Side-chain replacements in a nanobody against Sutterella UPF0250 protein GBM95_00095

Target sequence: MTEAEKKDVVTIDSEVVQDKESEQLKEAVEQSEALMKFPMEFPIKVMGDASPSFPKEIIGITKSHFEDFDEKNVAVTWSRTRKYQCVTITVTARSREQLDDMYRALTACPMVKYAL

Starting nanobody sequence: EVQLVESGGGVVQPGRSLRLSCAASGFTFSRYIDHWVRQAPGKGLEWIGNIMLFGFTKYNPSLKSLVTISRDDSTNTLYLQMNSLRAEDTAIYYCARQESDNLGDSDDIGDFHYWGKGTLVTVSS

A model of the two together, with the target as the first chain:
């Protein structure tokens, strides 16, 4: 943040309306998570090391968690400044436990910066 | 319109604990990573940690023994628990959100797309 951010610190009066927005927040969260109905197509985006081994590592993790994974469902792009690579994979998720296991492996991987 | 609003800051004595909150509103159906970031007087932004989908967390190694990040999905509220506070923990604390649509846009913590206004924590005796 810069020294000229005094205008940004003086935010709009949003804080005053918290009670009504709190109810709307609860409803939005319930809709996003309560809609997981398996089996479902699930896109996973992973950002990490800009090395050639990074997409291979992500593909390997994916194969170990999803037997029917199709490697055609992989896209690899660069981050905006090319400091990182972004791997997008799409899997058929059959349970919440399957996704939890996948994300546990992704967050434990030292090459991975973000997964969502 | 999207908003992130931090609360819970204030003056606290050294050695005490404090929990900050960040309420998110106006976001549509999407997947996201929430971050806590702080800025001490005269210093740059310091990343504290994040919480990813399904509750998985990562922390700045220098802070991991002092902080815990959690999220209450039912209220769309992010929390930062800070323990054993010290004078050097005095800072403005921000929450920030990354969404799946713009993951690659933010190489550095200063480039996150959505930020709260911050809440001031002053640790003084």

The nanobody's CDR1 loop lies against target strand residues Phe42, Pro43, Tyr114 and Leu116, CDR2 covers the helix around target Tyr103, and CDR3 reaches the target loop from Ser79 to Tyr84. Numbering is sequential along each chain and follows no antibody scheme. All structures and binding outcomes are computed, with no measurements behind them. Each candidate alters the incumbent, the best binder so far, and its replacements are kept only if it takes that place.

The first candidate changes phenylalanine 54, against target Met36, Arg96, Leu99 and Tyr103, to leucine, and aspartate 107, hydrogen-bonded to target Ser79 and Thr81, to glutamate. It is predicted to outperform the starting binder and becomes the incumbent. In a shifted pose, Leu54 keeps the same partners, while Glu107 adds a hydrogen bond to the target Arg80 backbone, plausibly through its longer reach.

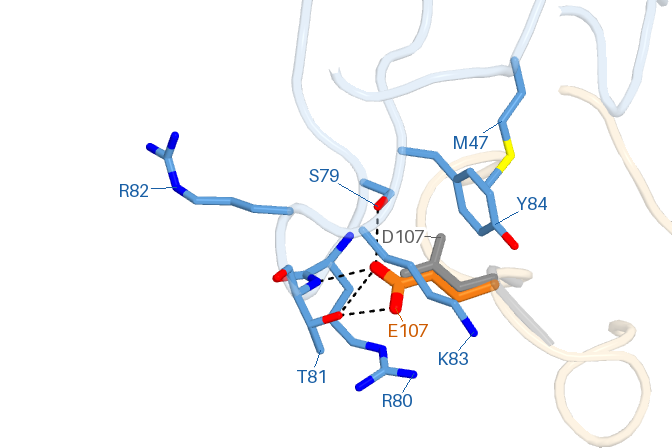
Aspartate 107 to glutamate near target Ser79, Arg80 and Thr81, with the old side chain gray, the new orange and target residues blue. In every panel, a dashed line is a polar contact in that particular model; a bond that most other predictions lack is treated as absent in the text.

Next, arginine 31 goes to isoleucine and tyrosine 32 to phenylalanine. Arg31 forms a salt bridge with target Glu30 and hydrogen-bonds to the Pro43 backbone, while Tyr32 touches target Gln31. The computed binding call is a large loss. No reliable pose emerges, though isoleucine cannot make arginine's polar bonds.

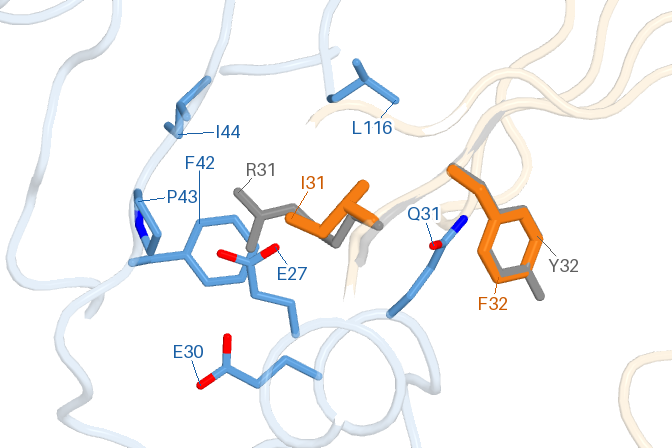
Arginine 31 to isoleucine and tyrosine 32 to phenylalanine, overlaid on the earlier pose near target Glu30, Gln31 and Pro43.

Changing phenylalanine 29, which touches target Gln24, to serine and arginine 31 to tyrosine gives a much looser predicted binder. Ser29 has no stable partner. Tyr31 rests on target Phe42 and Pro43 without arginine's salt bridge or hydrogen bond, suggesting that packing alone is insufficient here.

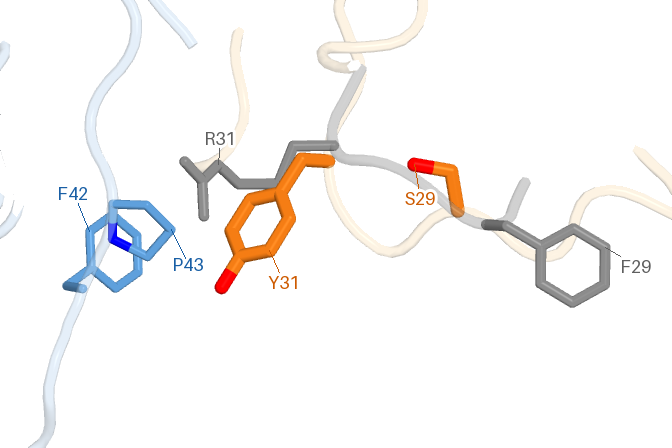
Arginine 31 to tyrosine and phenylalanine 29 to serine, with target Phe42 and Pro43.

At the target loop, glycine 104, backbone-bonded to target Arg80, becomes aspartate, and glutamate 107 returns to aspartate. The binder is expected to be much weaker than the incumbent. Asp104 keeps its backbone bond, but Asp107 loses its own bond to Arg80 and most of its packing, perhaps because it is too short.

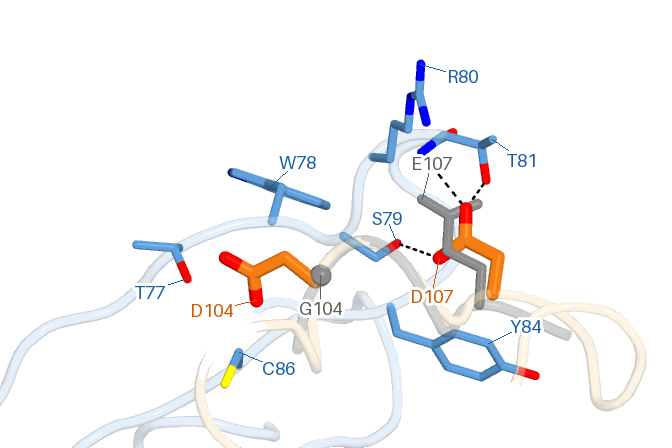
Glycine 104 and glutamate 107 to aspartate, near target Ser79, Arg80 and Thr81.

Arginine 31 to isoleucine is now paired with leucine 54 to threonine, altering the side chains on target Pro43 and Leu99, respectively. The pair is predicted to weaken binding greatly. The complex cannot be placed with confidence, so a poor fit between polar threonine and its largely hydrophobic surroundings remains conjecture.

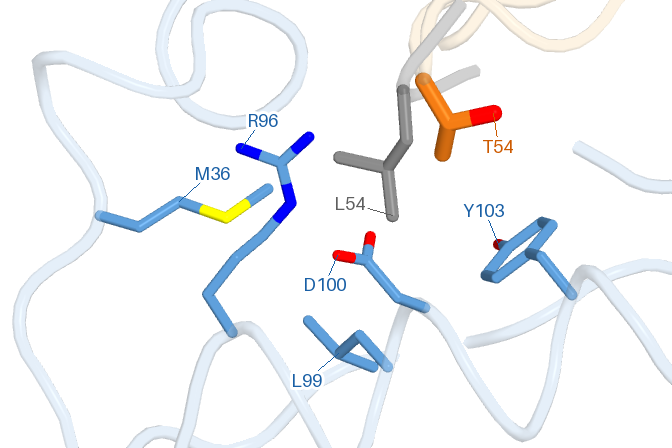
Leucine 54 to threonine, overlaid on the earlier pose near target Met36, Leu99 and Tyr103.

Another candidate takes leucine 54 to phenylalanine at the target helix, serine 100 to glutamate beside target Lys45 and Leu116, and glycine 104 to glutamate beside target Arg80. It outperforms the incumbent in modelled binding and replaces it. Phe54 adds target Phe42 to its partners, and the Glu100 backbone bonds to target Lys45. Glu104 forms a salt bridge with that lysine, hydrogen-bonds to target Thr77 and touches Ser79 and Cys86. Fuller packing and charge pairing may both contribute.

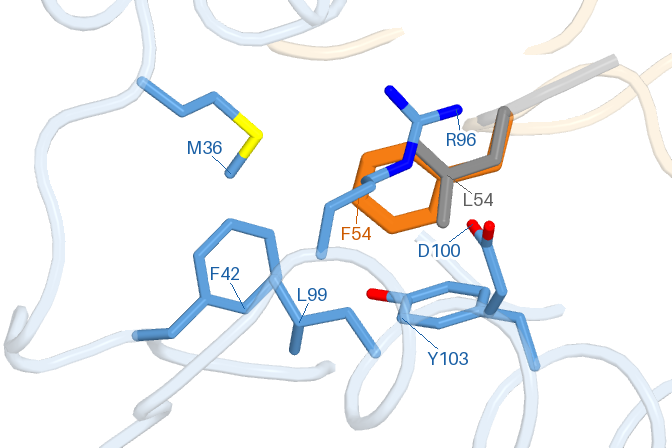
Leucine 54 to phenylalanine among target Met36, Phe42, Leu99 and Tyr103.

Threonine 28 to asparagine and serine 106 to glycine, both at the fringe of the interface, accompany glutamate 100 to threonine beside target Lys45. The predicted result is a large loss. Thr100 keeps the backbone bond, but the pose moves and binder Glu104 loses its salt bridge, so the harm may be indirect.

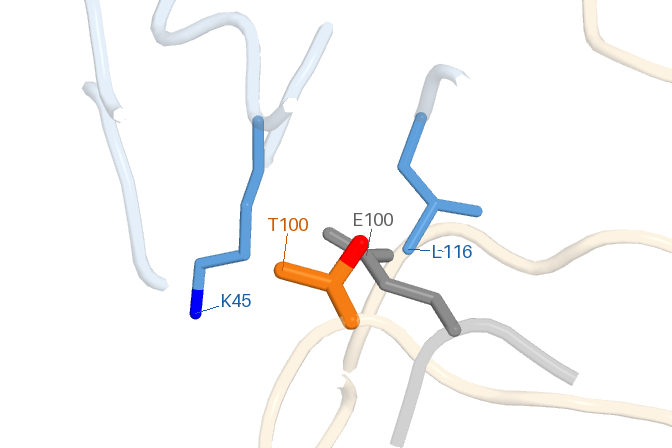
Glutamate 100 to threonine beside target Lys45 and Leu116.

Isoleucine 33, on target Tyr114 and Leu116, becomes phenylalanine; phenylalanine 56, across target Asp100, Tyr103 and Arg104, becomes threonine; and peripheral serine 106 becomes isoleucine. Together they make a much looser binder in the prediction. Phe33 keeps both partners, but Thr56 touches only target Thr107, probably being too small to cover the helix.

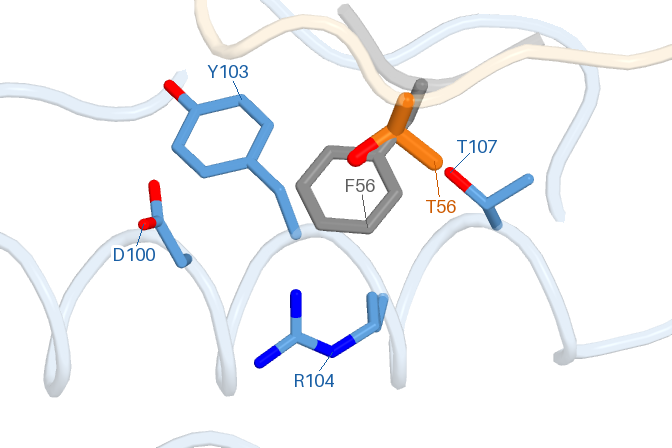
Phenylalanine 56 to threonine near target Asp100, Tyr103, Arg104 and Thr107.

Arginine 31, now bonded to the target backbone at Pro43 and Leu116, goes to tyrosine, alongside phenylalanine 56 to methionine and serine 106 to threonine. Carrying these, the binder is expected to be far weaker. Its pose is too uncertain for contacts to explain why.

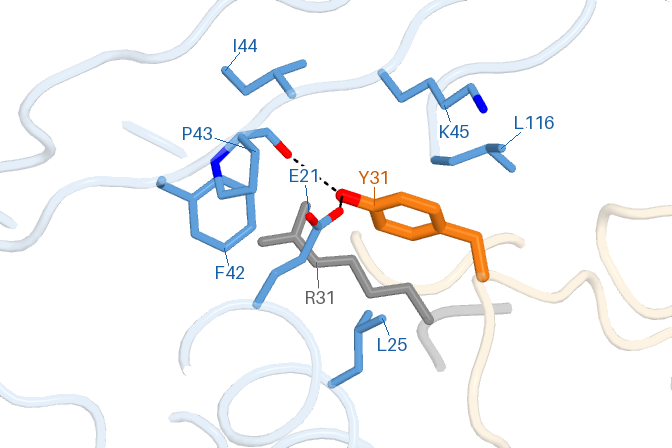
Arginine 31 to tyrosine near target Phe42, Pro43 and Leu116.

Threonine 28, which grazes target Ala28, changes to lysine, and isoleucine 33, on target Tyr114 and Leu116, to phenylalanine. This is predicted to weaken binding sharply. Lys28 finds no lasting contact and Phe33 keeps its partners, while binder Arg31 loses its bond to target Leu116. The ring may crowd this surface, consistent with its earlier appearance.

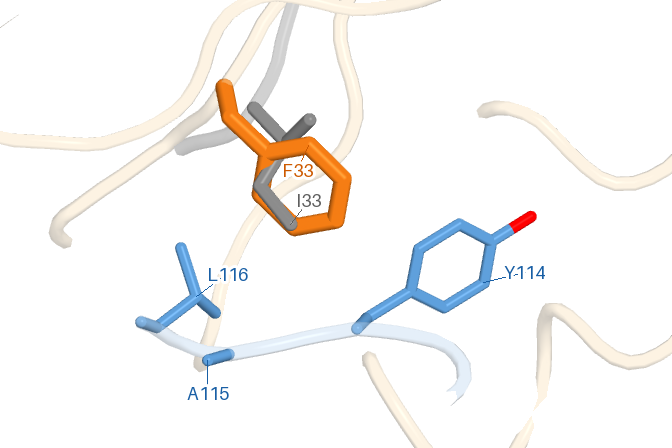
Isoleucine 33 to phenylalanine against target Tyr114 and Leu116.

Histidine 35, on target Tyr114, becomes tyrosine, while phenylalanine 54, among target Phe42, Leu99 and Tyr103, becomes aspartate. This candidate falls far below the incumbent in computed binding and has no dependable pose. Burying a carboxylate in that pocket would plausibly be costly, although Tyr35 could also contribute.

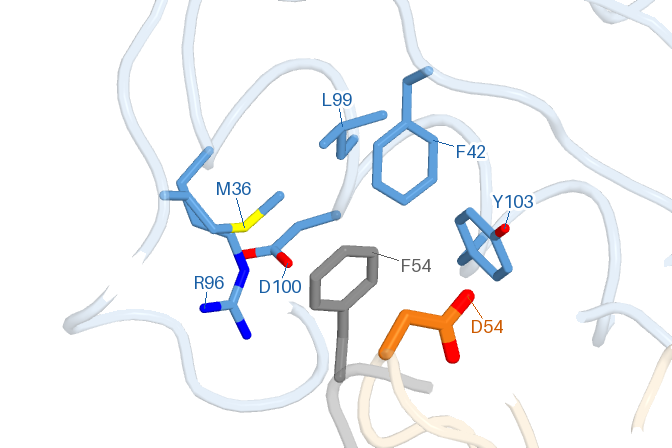
Phenylalanine 54 to aspartate, overlaid on the earlier pose near target Phe42, Leu99 and Tyr103.

Phenylalanine 54 to glycine comes with leucine 103 to valine, where leucine touches target Lys45, Met47, Cys86, Tyr114 and Leu116. The modelled call is a large loss, with the pose unresolved. Both replacements remove nonpolar bulk and may leave gaps.

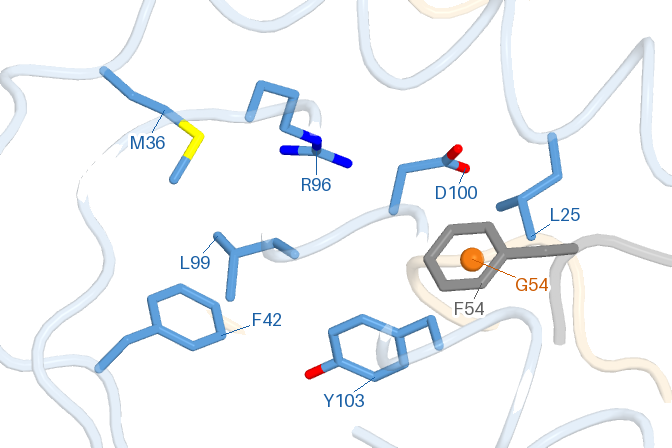
Phenylalanine 54 to glycine near target Phe42, Leu99 and Tyr103.

The following candidate changes phenylalanine 54 to leucine in the helix pocket, and glutamate 104 to proline and glutamate 107 to aspartate, both bonded to target Arg80. Predicted binding is much looser. Pro104, lacking a backbone hydrogen to donate, touches only target Met47, and Asp107 moves to target Lys83 and Tyr84. Binder Asp108 and Asp111 lose their salt bridges, suggesting a disrupted hold on the loop.

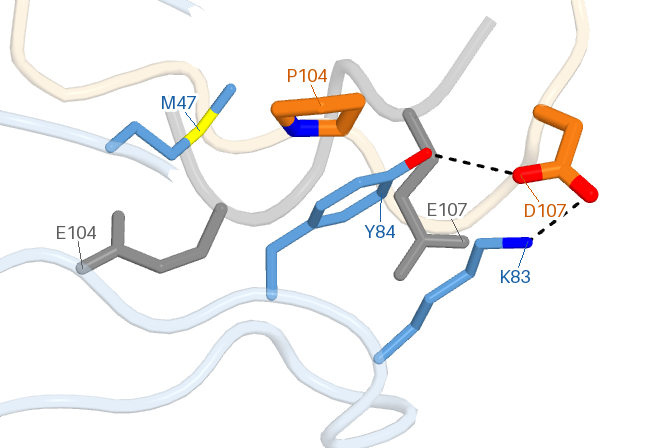
Glutamate 104 to proline and glutamate 107 to aspartate, with target Met47, Lys83 and Tyr84.

Tyrosine 32, hydrogen-bonded to target Gln31, goes to histidine, and glutamine 98, on target Tyr114, to leucine. With both, the binder is expected to be stronger and becomes the incumbent. His32 only brushes target Leu116, and Leu98 stays on Tyr114. Leucine may suit that ring better, but hydrogen bonds are lost and the contacts do not clearly explain the gain.

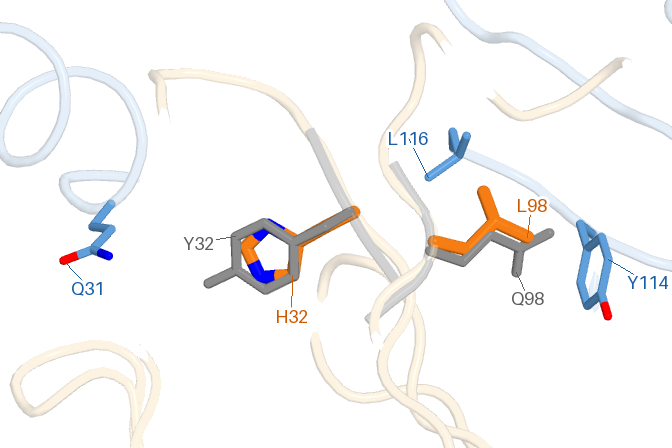
Tyrosine 32 to histidine and glutamine 98 to leucine, with target Gln31, Tyr114 and Leu116.

Phenylalanine 29, on target Leu25, becomes leucine, and leucine 53, on target Phe42 and Tyr103, becomes tyrosine. The pair is predicted to weaken binding. Neither new residue holds a contact in the shifted pose, and tyrosine may be too bulky for the space Leu53 fills.

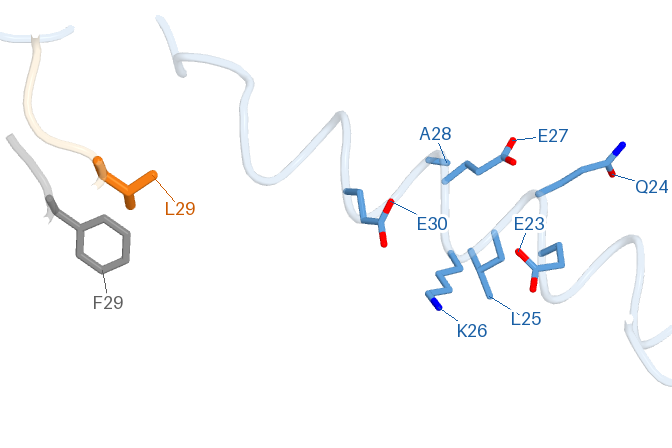
Phenylalanine 29 to leucine near target Gln24, Leu25 and Ala28.

Serine 30, which has no regular partner, changes to asparagine, and glutamate 100, on target Lys45 and Leu116, to methionine. The candidate roughly matches the incumbent in predicted binding and is not kept. Asn30 stays free, and Met100 adds target Pro43 and a backbone bond to Lys45. Binder Arg31 trades contacts at target Pro43 and Leu116 for others, so gains and losses may cancel.

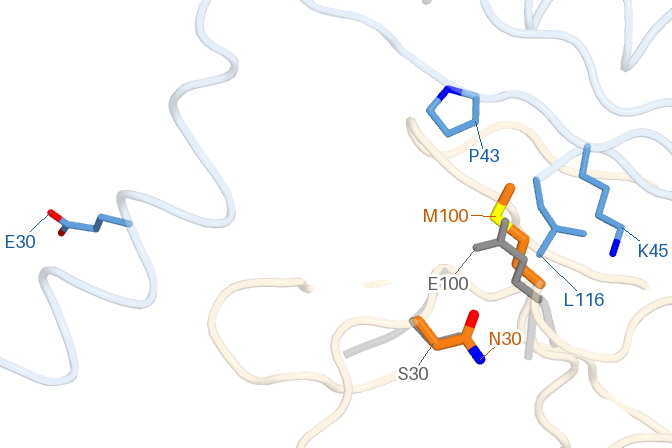
Glutamate 100 to methionine and serine 30 to asparagine, with target Pro43, Lys45 and Leu116.

Histidine 32, skirting target Leu116, returns to tyrosine, and phenylalanine 54, in the helix pocket, goes to leucine. The computed call is a loss. Tyr32 remains marginal, while Leu54 gives up target Phe42 and Arg96. The ring probably fills this pocket better, and leucine's earlier success may have depended on the accompanying Glu107.

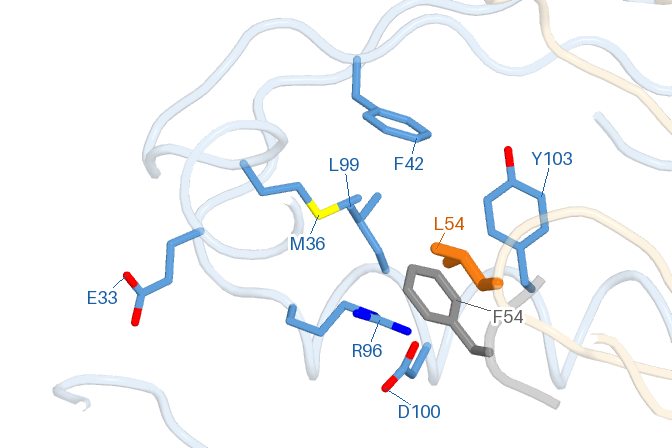
Phenylalanine 54 to leucine near target Phe42, Arg96, Leu99 and Tyr103.

Phenylalanine 29, on target Leu25, becomes tyrosine, unengaged serine 30 becomes arginine, and pocket-filling phenylalanine 54 becomes proline. These make the modelled binder looser. Tyr29 finds target Gln31 and Leu35, and Arg30 stays unengaged. Pro54 touches only target Asp100, so the vacated pocket is a likely cause.

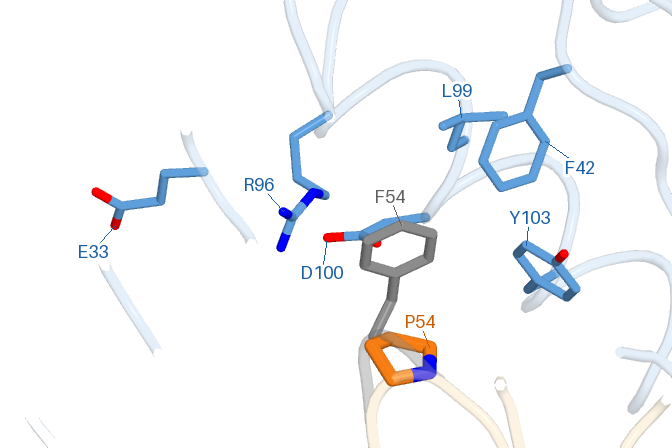
Phenylalanine 54 to proline near target Leu99, Asp100 and Tyr103.

The best design overall carries tyrosine 32 to histidine, glutamine 98 to leucine, and serine 100, glycine 104 and aspartate 107 each to glutamate. It is predicted to bind far better than the start, with a confidently modelled interface.

Final sequence: EVQLVESGGGVVQPGRSLRLSCAASGFTFSRHIDHWVRQAPGKGLEWIGNIMLFGFTKYNPSLKSLVTISRDDSTNTLYLQMNSLRAEDTAIYYCARLEEDNLEDSEDIGDFHYWGKGTLVTVSS

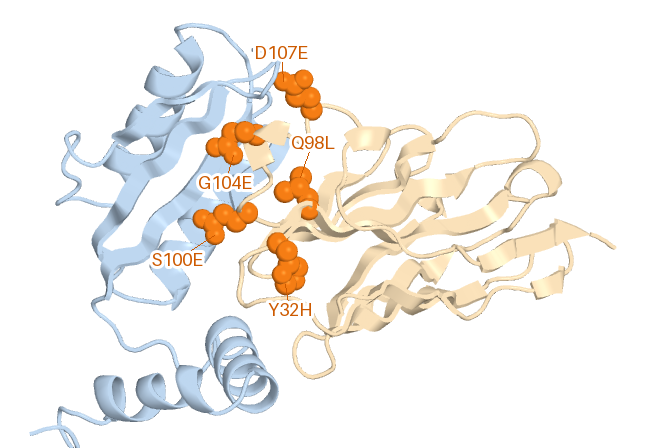
The final complex, with the target pale blue, the binder pale orange and side chains that differ from the start as orange spheres.

Because replacements always come in groups, preferences at single positions are inferences. Along the target helix and neighbouring Phe42, the predictions favor hydrophobic cover from binder Leu53, Phe54 and Phe56. Around target Tyr114 and Leu116, they favor binder His35 and the aliphatic Ile33, Leu98 and Leu103, with Arg31 donating hydrogen bonds to the target backbone. At the basic target loop, they favor an acidic CDR3: Glu104 with its backbone free to bond, the long Glu107 reaching target Ser79 and Thr81, and Asp108 and Asp111 pairing with target Lys83 and Arg80. They disfavor replacing binder Arg31, aromatic bulk at 33 or 53, small or polar residues at 54 or 56, proline at 104, and shorter side chains at 103 or 107.